The target is an SGNH/GDSL hydrolase family protein from Spiroplasma.

Target sequence: MKSLIKQHSDFYNDDLVFINIGTNDLMWIIDHNITDIDNAINKIINKLDEDLTELINKNIKKIVITNIADMGLIPNYKETINQQPMTNLVNKFNLKLTEEIKKANKNFEKTNIKEYDVFSKFNKLFEQFKNRGSQYQDSNASKIDINTLRTCLKSFRE

Starting binder: DDDDDDDVLKIKITVEIDDLVLEVIIVVTKKKDGDLEVNISFSVKKKKGKKYKPKVIVEEVSADDDEELRKRVRAFLFQALAIAFAIIEYVSQ

Folding the sequences together gives this model.
Amino acid sequence: MKSLIKQHSDFYNDDLVFINIGTNDLMWIIDHNITDIDNAINKIINKLDEDLTELINKNIKKIVITNIADMGLIPNYKETINQQPMTNLVNKFNLKLTEEIKKANKNFEKTNIKEYDVFSKFNKLFEQFKNRGSQYQDSNASKIDINTLRTCLKSFRE
Amino acid sequence: DDDDDDDVLKIKITVEIDDLVLEVIIVVTKKKDGDLEVNISFSVKKKKGKKYKPKVIVEEVSADDDEELRKRVRAFLFQALAIAFAIIEYVSQ
């Protein structure tokens, strides 16, 4: 498994690093009916640990790790037989992620690792953007969240 | 050129929230071995401020057909918005 920090050619110790991983692995678990959920989650967490260790060895001081939004609500799974299984899987993953971030903060005293709780905040923030957008639909602001996402999703029909 | 990979898809999303402008660039590249690589970059700027580019790390993606690719990219678009919220909240401190 390759190091994900190769996505960037360099890191400086005052960089702010955001990490978001797990989305595609959770989709793989649901789409392929993986039954050993705990082992599959542990593999994702181990990869995160490798990336964190590498970043800390590069003297990075500030890391923000997002958890996973409720994937049961995205078009792929919403109102399908897999909606609740995906939501349950995300919740289970997010609990393990929180535990791992606590361990990492104990182990790496010089690096500040924060968790951003997207799961709790995404639906509220998304509805706020939809409501604000609806209020501004004869203006520029309304298209920030929904129309941009819809347009981008349509481009993949090729 | 040293880059033999082909870009399958390049998406630019611009989000304006209050006095912030956030740009998200998503590039999906089909590598020679058939794997798909997804790269996401974020920049956020106050309308009167300097542009800030946090470093963002996301998982690698493998997709063997167009249907799986669309599914994977849709998930990345939603997660890109989640990351955007996190960046905006952090920068707004």

All structures and binding outcomes here are computed predictions, untested by experiment.

## Variant 1: V58A

Binder loop residue V58 hydrogen-bonds through its backbone to target Q7. The V58A variant, modelled in complex with the target, seemingly binds no differently. Alanine keeps the bond, so the side chain probably matters little. The starting design remains the current lead.

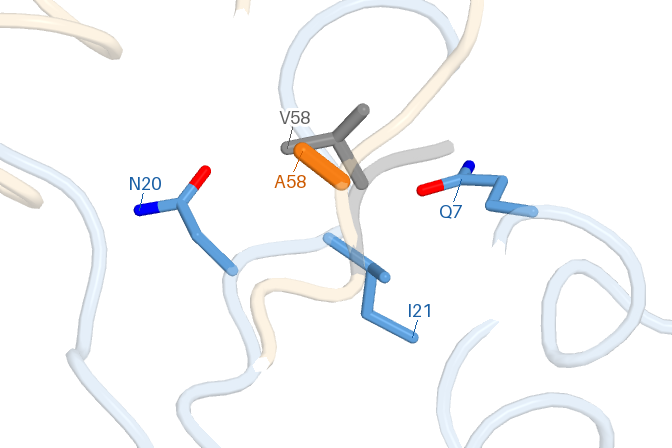
V58A beside target Q7, N20 and I21, with the old side chain gray, the new one orange and target residues blue. Dashes in these pictures mark polar contacts in a single prediction; the text counts only contacts that most of the models share.

## Variant 2: P54V and F78H

Binder strand residue P54 rests on target F18, and helix residue F78 on target I74 and F122. Here is the call for this pair: predicted binding is up. Both positions keep their partners, while the binder shifts and its K53 gains a salt bridge to target D14 and backbone pairing with L16. Valine suits a strand better than proline, which may help, though neither swap is isolated. This becomes the current lead.

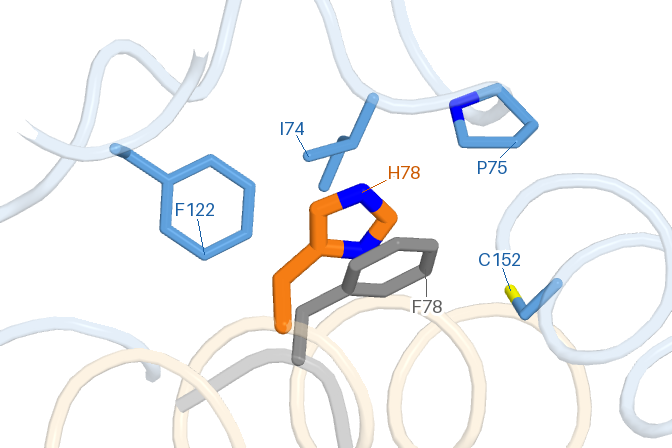
F78H among target I74, P75, F122 and C152.

## Variant 3: I57Y

Binder I57 pairs its backbone with target F18 and N20 and nestles among L4, F11, V17, I19 and L55. Introducing I57Y is predicted to lower binding. Tyrosine keeps the pairing but leaves target F11, V17 and L55, reaching toward the K2 backbone instead. It probably fits this hydrophobic pocket poorly, and the swap is dropped.

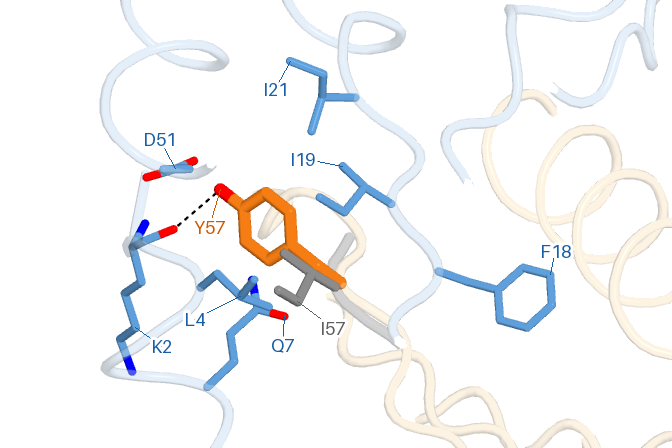
I57Y near target K2, L4, Q7 and I19.

## Variant 4: I57F and F85Y

Binder I57 fills that pocket, while helix residue F85 lies against target F122, L125, F126 and F129. With I57F and F85Y installed, the binder is expected to prove inferior. F57 retains the pocket contacts, but the binder shifts and Y85 loses target F122 and F126. Either bulk in the pocket or a hydroxyl on the hydrophobic patch could be responsible. Neither swap is kept.

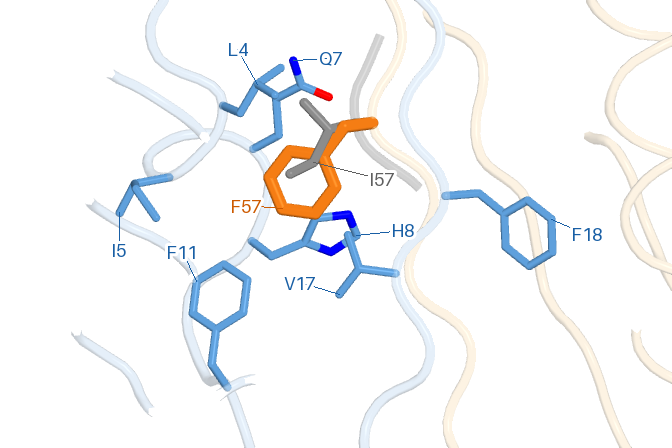
I57F among target L4, H8, F11 and V17.

## Variant 5: K55Q and A82V

Binder K55 forms a salt bridge with target D15, bonds to the D10 backbone and touches H8 and F11. Binder A82 faces target V118 and F122. The modelled double variant is seemingly a far weaker binder. Glutamine loses the D10 and D15 links, and binder K53 loses target D14, while V82 keeps its partners. Lost charge pairing is a likely cost, although valine may also crowd the helix. The current lead stands.

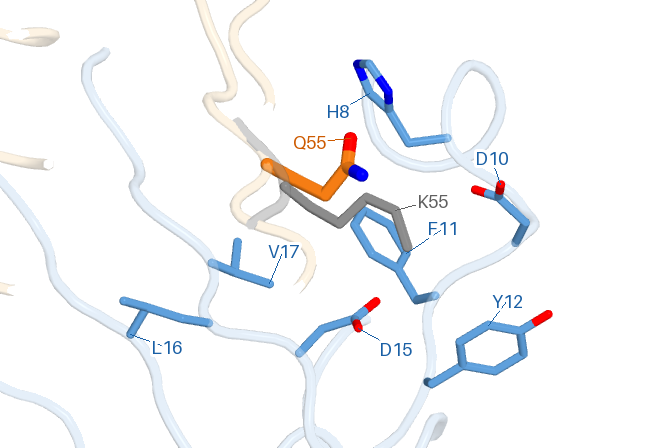
K55Q near target H8, D10, F11 and D15.

## Variant 6: R74Q and I87K

On the binder helix, R74 only grazes target N76, and I87 leans on target F18. Here is the call for these swaps: predicted binding is sharply down. No reliable placement emerges, so new contacts cannot be read. A charge against the hydrophobic F18 is a plausible but unproven cause. Both are discarded.

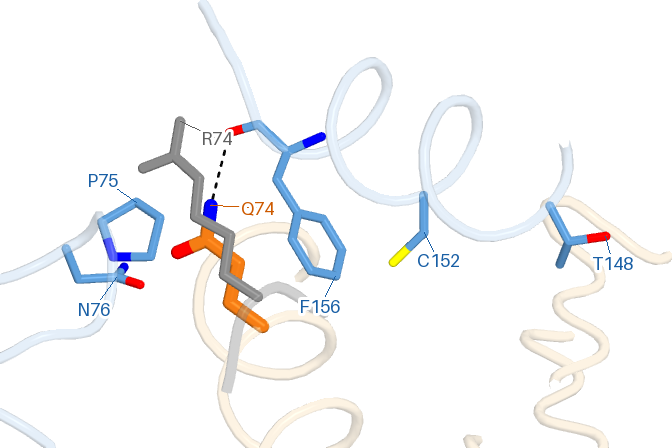
R74Q near target P75, N76 and C152.

## Variant 7: A82T and E89F

Binder A82 touches target V118 and F122, and binder E89 has a hydrogen bond to target Y116 and a salt bridge to K121. Introducing A82T and E89F is predicted to reduce binding. Threonine loses target F122, while phenylalanine trades its predecessor's polar links for contact with L125 and Q128. Either change could explain the decline, and neither carries forward.

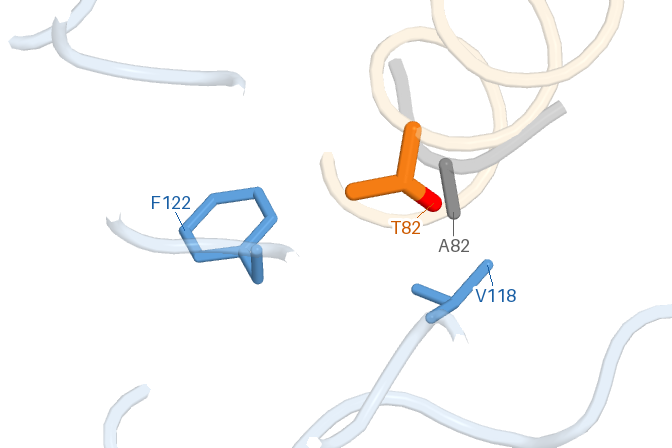
A82T beside target V118 and F122.

## Variant 8: I57Q and E59H

Binder I57 occupies the pocket, and loop residue E59 hydrogen-bonds to the backbone of target G22, T23 and N24. With I57Q and E59H installed, the binder is expected to prove far inferior. It shifts, leaving Q57 touching only target I21 and H59 only M1. Losing the hydrophobic anchor, its strand pairing and the loop bonds together probably explains the fall. The current lead is unchanged.

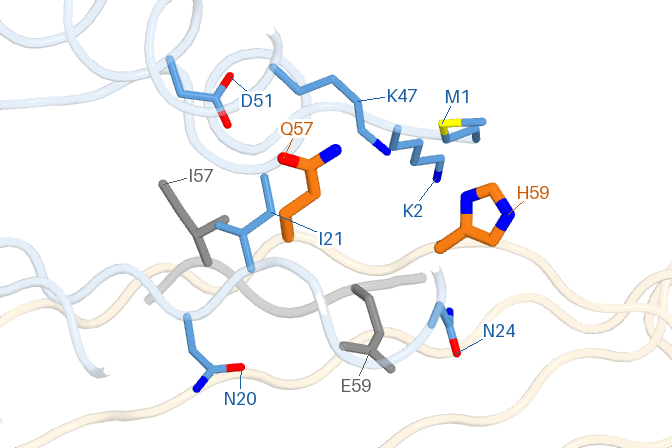
I57Q and E59H near target M1, N20, I21 and N24, with the old binder overlaid on the new pose.

## Variant 9: E59D and Q79H

Binder E59 holds the target's G22 to N24 backbone, while helix residue Q79 bonds to target N20 and touches T23. In the model, this variant seemingly binds about as well as the current lead. Aspartate preserves the backbone bonds despite lying near target D25, suggesting that either carboxylate serves. H79 gives up target N20 and T23 for M71. Neither swap is adopted.

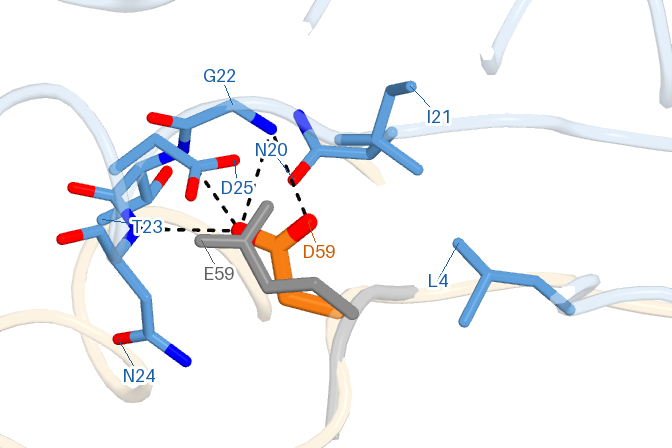
E59D beside target G22, T23, N24 and D25.

## Variant 10: D7M and K55N

Binder D7 has no lasting target contact, whereas K55 engages target D10 and D15. Here is the call for D7M with K55N: predicted binding is down. M7 stays unengaged. Asparagine hydrogen-bonds to target D15 but lacks the salt bridge, and binder K53 loses target D14 and L16. As with glutamine, the acidic loop seems to favor a positive charge here. Both swaps are dropped.

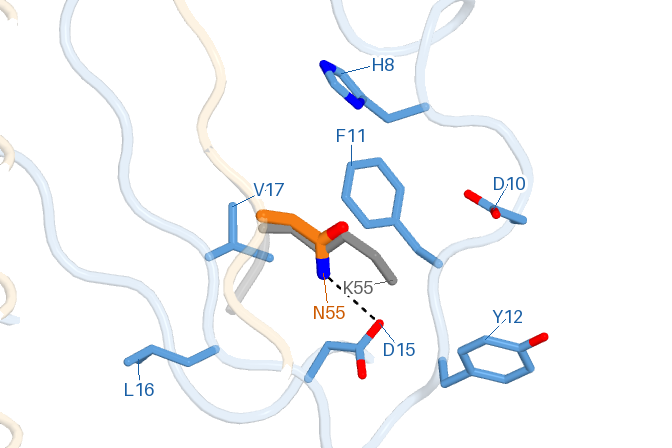
K55N near target D10, F11 and D15.

## Variant 11: I57V and A75S

Binder I57 sits in the pocket, and helix residue A75 meets target M27. Introducing I57V and A75S is predicted to weaken binding. Valine keeps the strand pairing and target L4 and I19 but falls short of F11, V17 and L55. Serine still meets target M27, though its hydroxyl may suit methionine poorly. The swaps' effects cannot be separated, and the current lead stays.

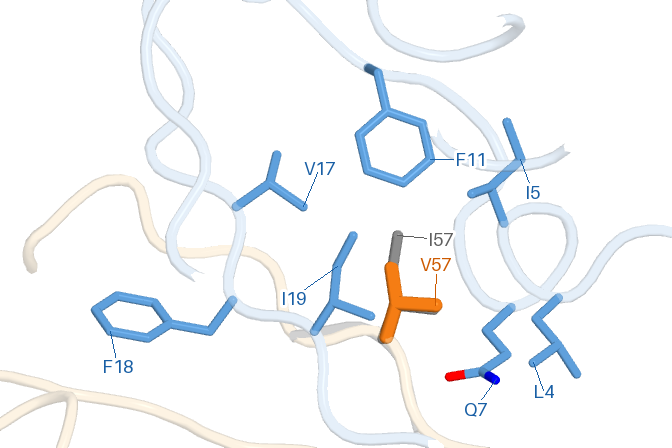
I57V among target L4, F11, V17 and I19.

## Variant 12: R74I

Binder R74 makes only glancing contact with target N76. With R74I installed, the binder is expected to prove roughly equivalent. Isoleucine adds contact with target P75 and C152 to no clear benefit, and is not retained. Arginine thus looks dispensable, which points toward I87K as the problem in variant 6.

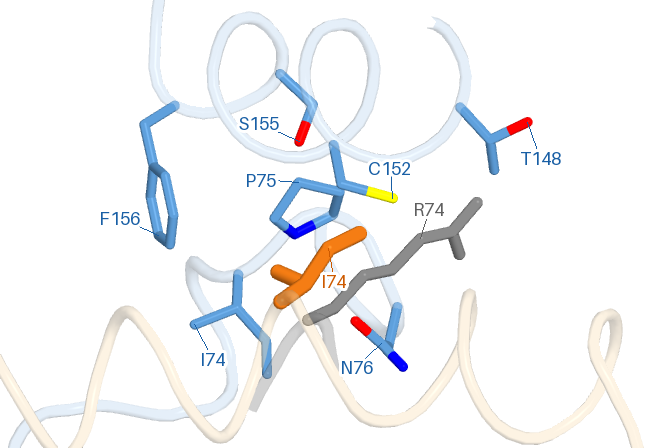
R74I near target P75, N76 and C152.

## Variant 13: Q79F and A86F

Binder Q79 contacts target N20 and T23, and binder A86 tucks against target F18 and Y116. The Q79F and A86F variant, as modelled, is seemingly a much weaker binder. It finds no dependable binding position. Large rings may keep the helix from seating, particularly where alanine sat, but neither swap is tested alone. Both are rejected.

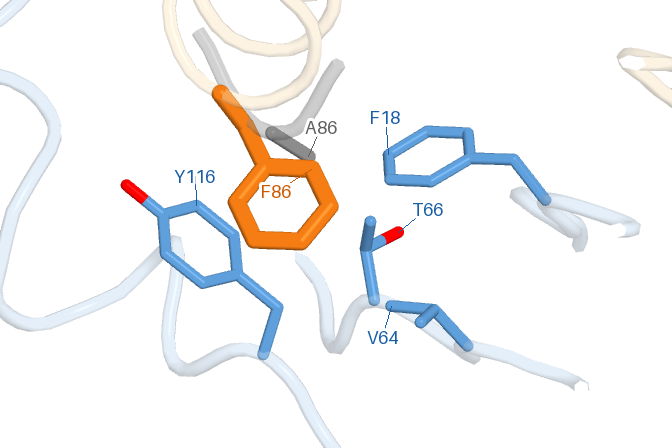
A86F beside target F18, V64, T66 and Y116.

## Variant 14: I57V and L77Q

Binder I57 fills the pocket, and helix residue L77 rests against target L149 and L153. Here is the call for this combination: predicted binding is about flat. Valine again loses part of the pocket, while glutamine bonds to target S155 and touches F156. Either valine is tolerated and A75S hurt variant 11, or glutamine offsets its cost. The current lead is kept.

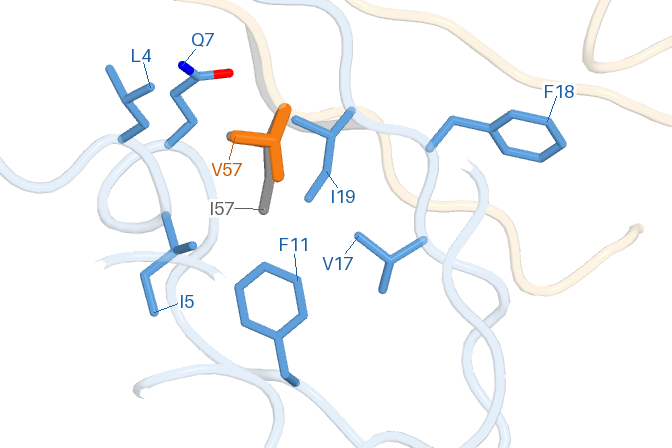
I57V with target L4, F11, V17 and I19.

## Variant 15: F76N and L81R

On the binder helix, F76 has no persistent target partner, and L81 touches target F122 and F126. Introducing F76N and L81R is predicted to raise binding. The binder shifts, its new asparagine bonds to target N24, and the arginine retains F122, although binder R72 and Q79 lose hydrogen bonds. Replacing an idle ring with a polar partner may help, but the credit cannot be divided. This becomes the current lead.

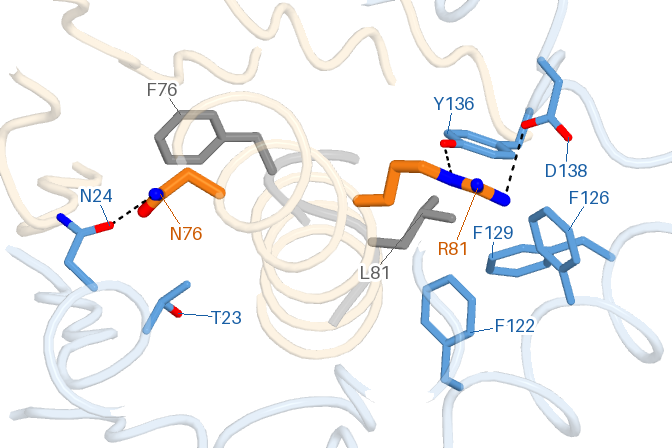
F76N and L81R near target T23, N24, F122 and F126.

## Variant 16: K53R

Binder loop residue K53 forms a salt bridge with target D14, touches D15 and pairs with the L16 backbone. With K53R installed, the binder is expected to prove inferior. Arginine keeps these links and adds a bridge to target D15 and contact with Y12, so the contacts do not explain the decline. Lysine stays.

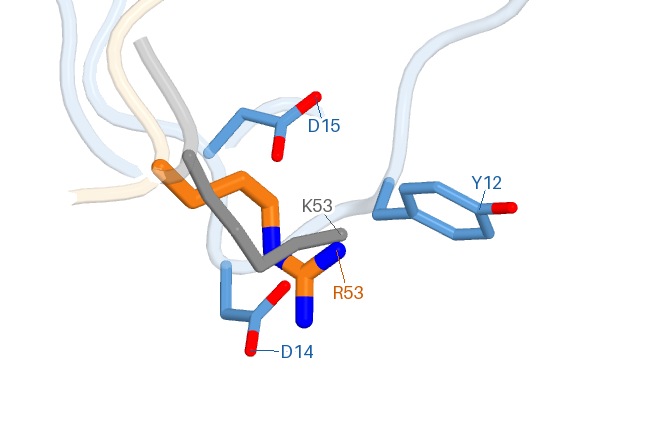
K53R beside target Y12, D14 and D15.

## Variant 17: L9R

L9, on the binder's first strand, touches target C152. The L9R variant, modelled in complex with the target, is seemingly a stronger binder. Arginine forms a salt bridge with target D138, bonds to N140 and the I144 backbone, and lies along I144 and I146. The binder shifts, and its K10 pairs with the target S139 backbone. Anchoring this strand probably outweighs repulsion from nearby target R150. The swap is kept.

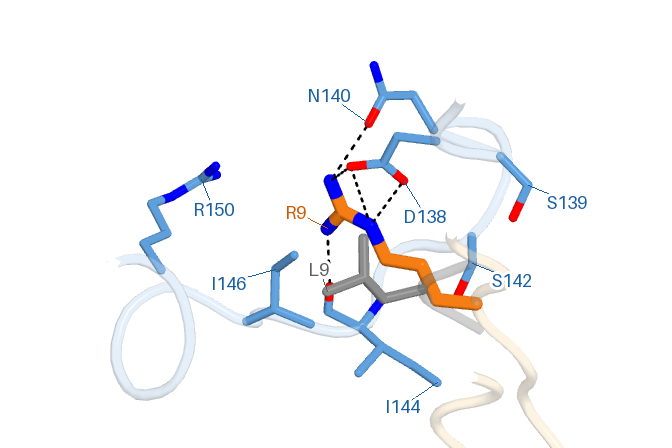
L9R near target D138, N140, I144, I146 and R150, with the old binder overlaid on the new pose.

## What the predictions favor

The best design combines P54V, F78H, F76N, L81R and L9R. It is predicted to bind far better than the start, with a confidently modelled interface.

Final binder: DDDDDDDVRKIKITVEIDDLVLEVIIVVTKKKDGDLEVNISFSVKKKKGKKYKVKVIVEEVSADDDEELRKRVRANLHQARAIAFAIIEYVSQ

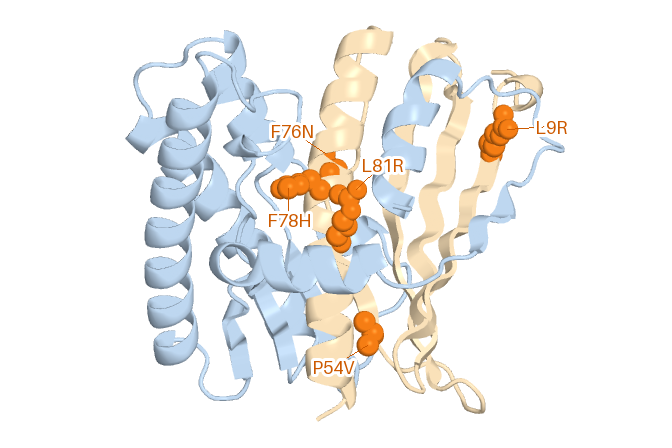
The final complex, with the target pale blue, the binder pale orange and side chains changed from the start as orange spheres.

The predictions favor backbone pairing at two sites: binder residues 53 to 57 along target L16 to N20, and binder residues 10 to 14 along target Q135 to S139. The first works best with lysines at binder 53 and 55 facing target D14 and D15, isoleucine at 57 in the hydrophobic pocket, and a carboxylate at 59 against the target G22 and T23 backbone. The second benefits from arginine at binder 9, reaching target D138.

On the binder helix, the favored pattern is alanine at 75, 82 and 86, hydrophobic F85 and I87 against target F129 and F18 respectively, and E89 beside target Y116 and K121. Binder N76 offers a polar partner for target N24. Much of this rests on paired swaps, so individual preferences are tentative. Binder positions 58 and 74 appear more forgiving.

The models argue against aromatic or polar residues at binder 57, neutral ones at 55, arginine at 53, added bulk at 82 or 86, and a charge at 87.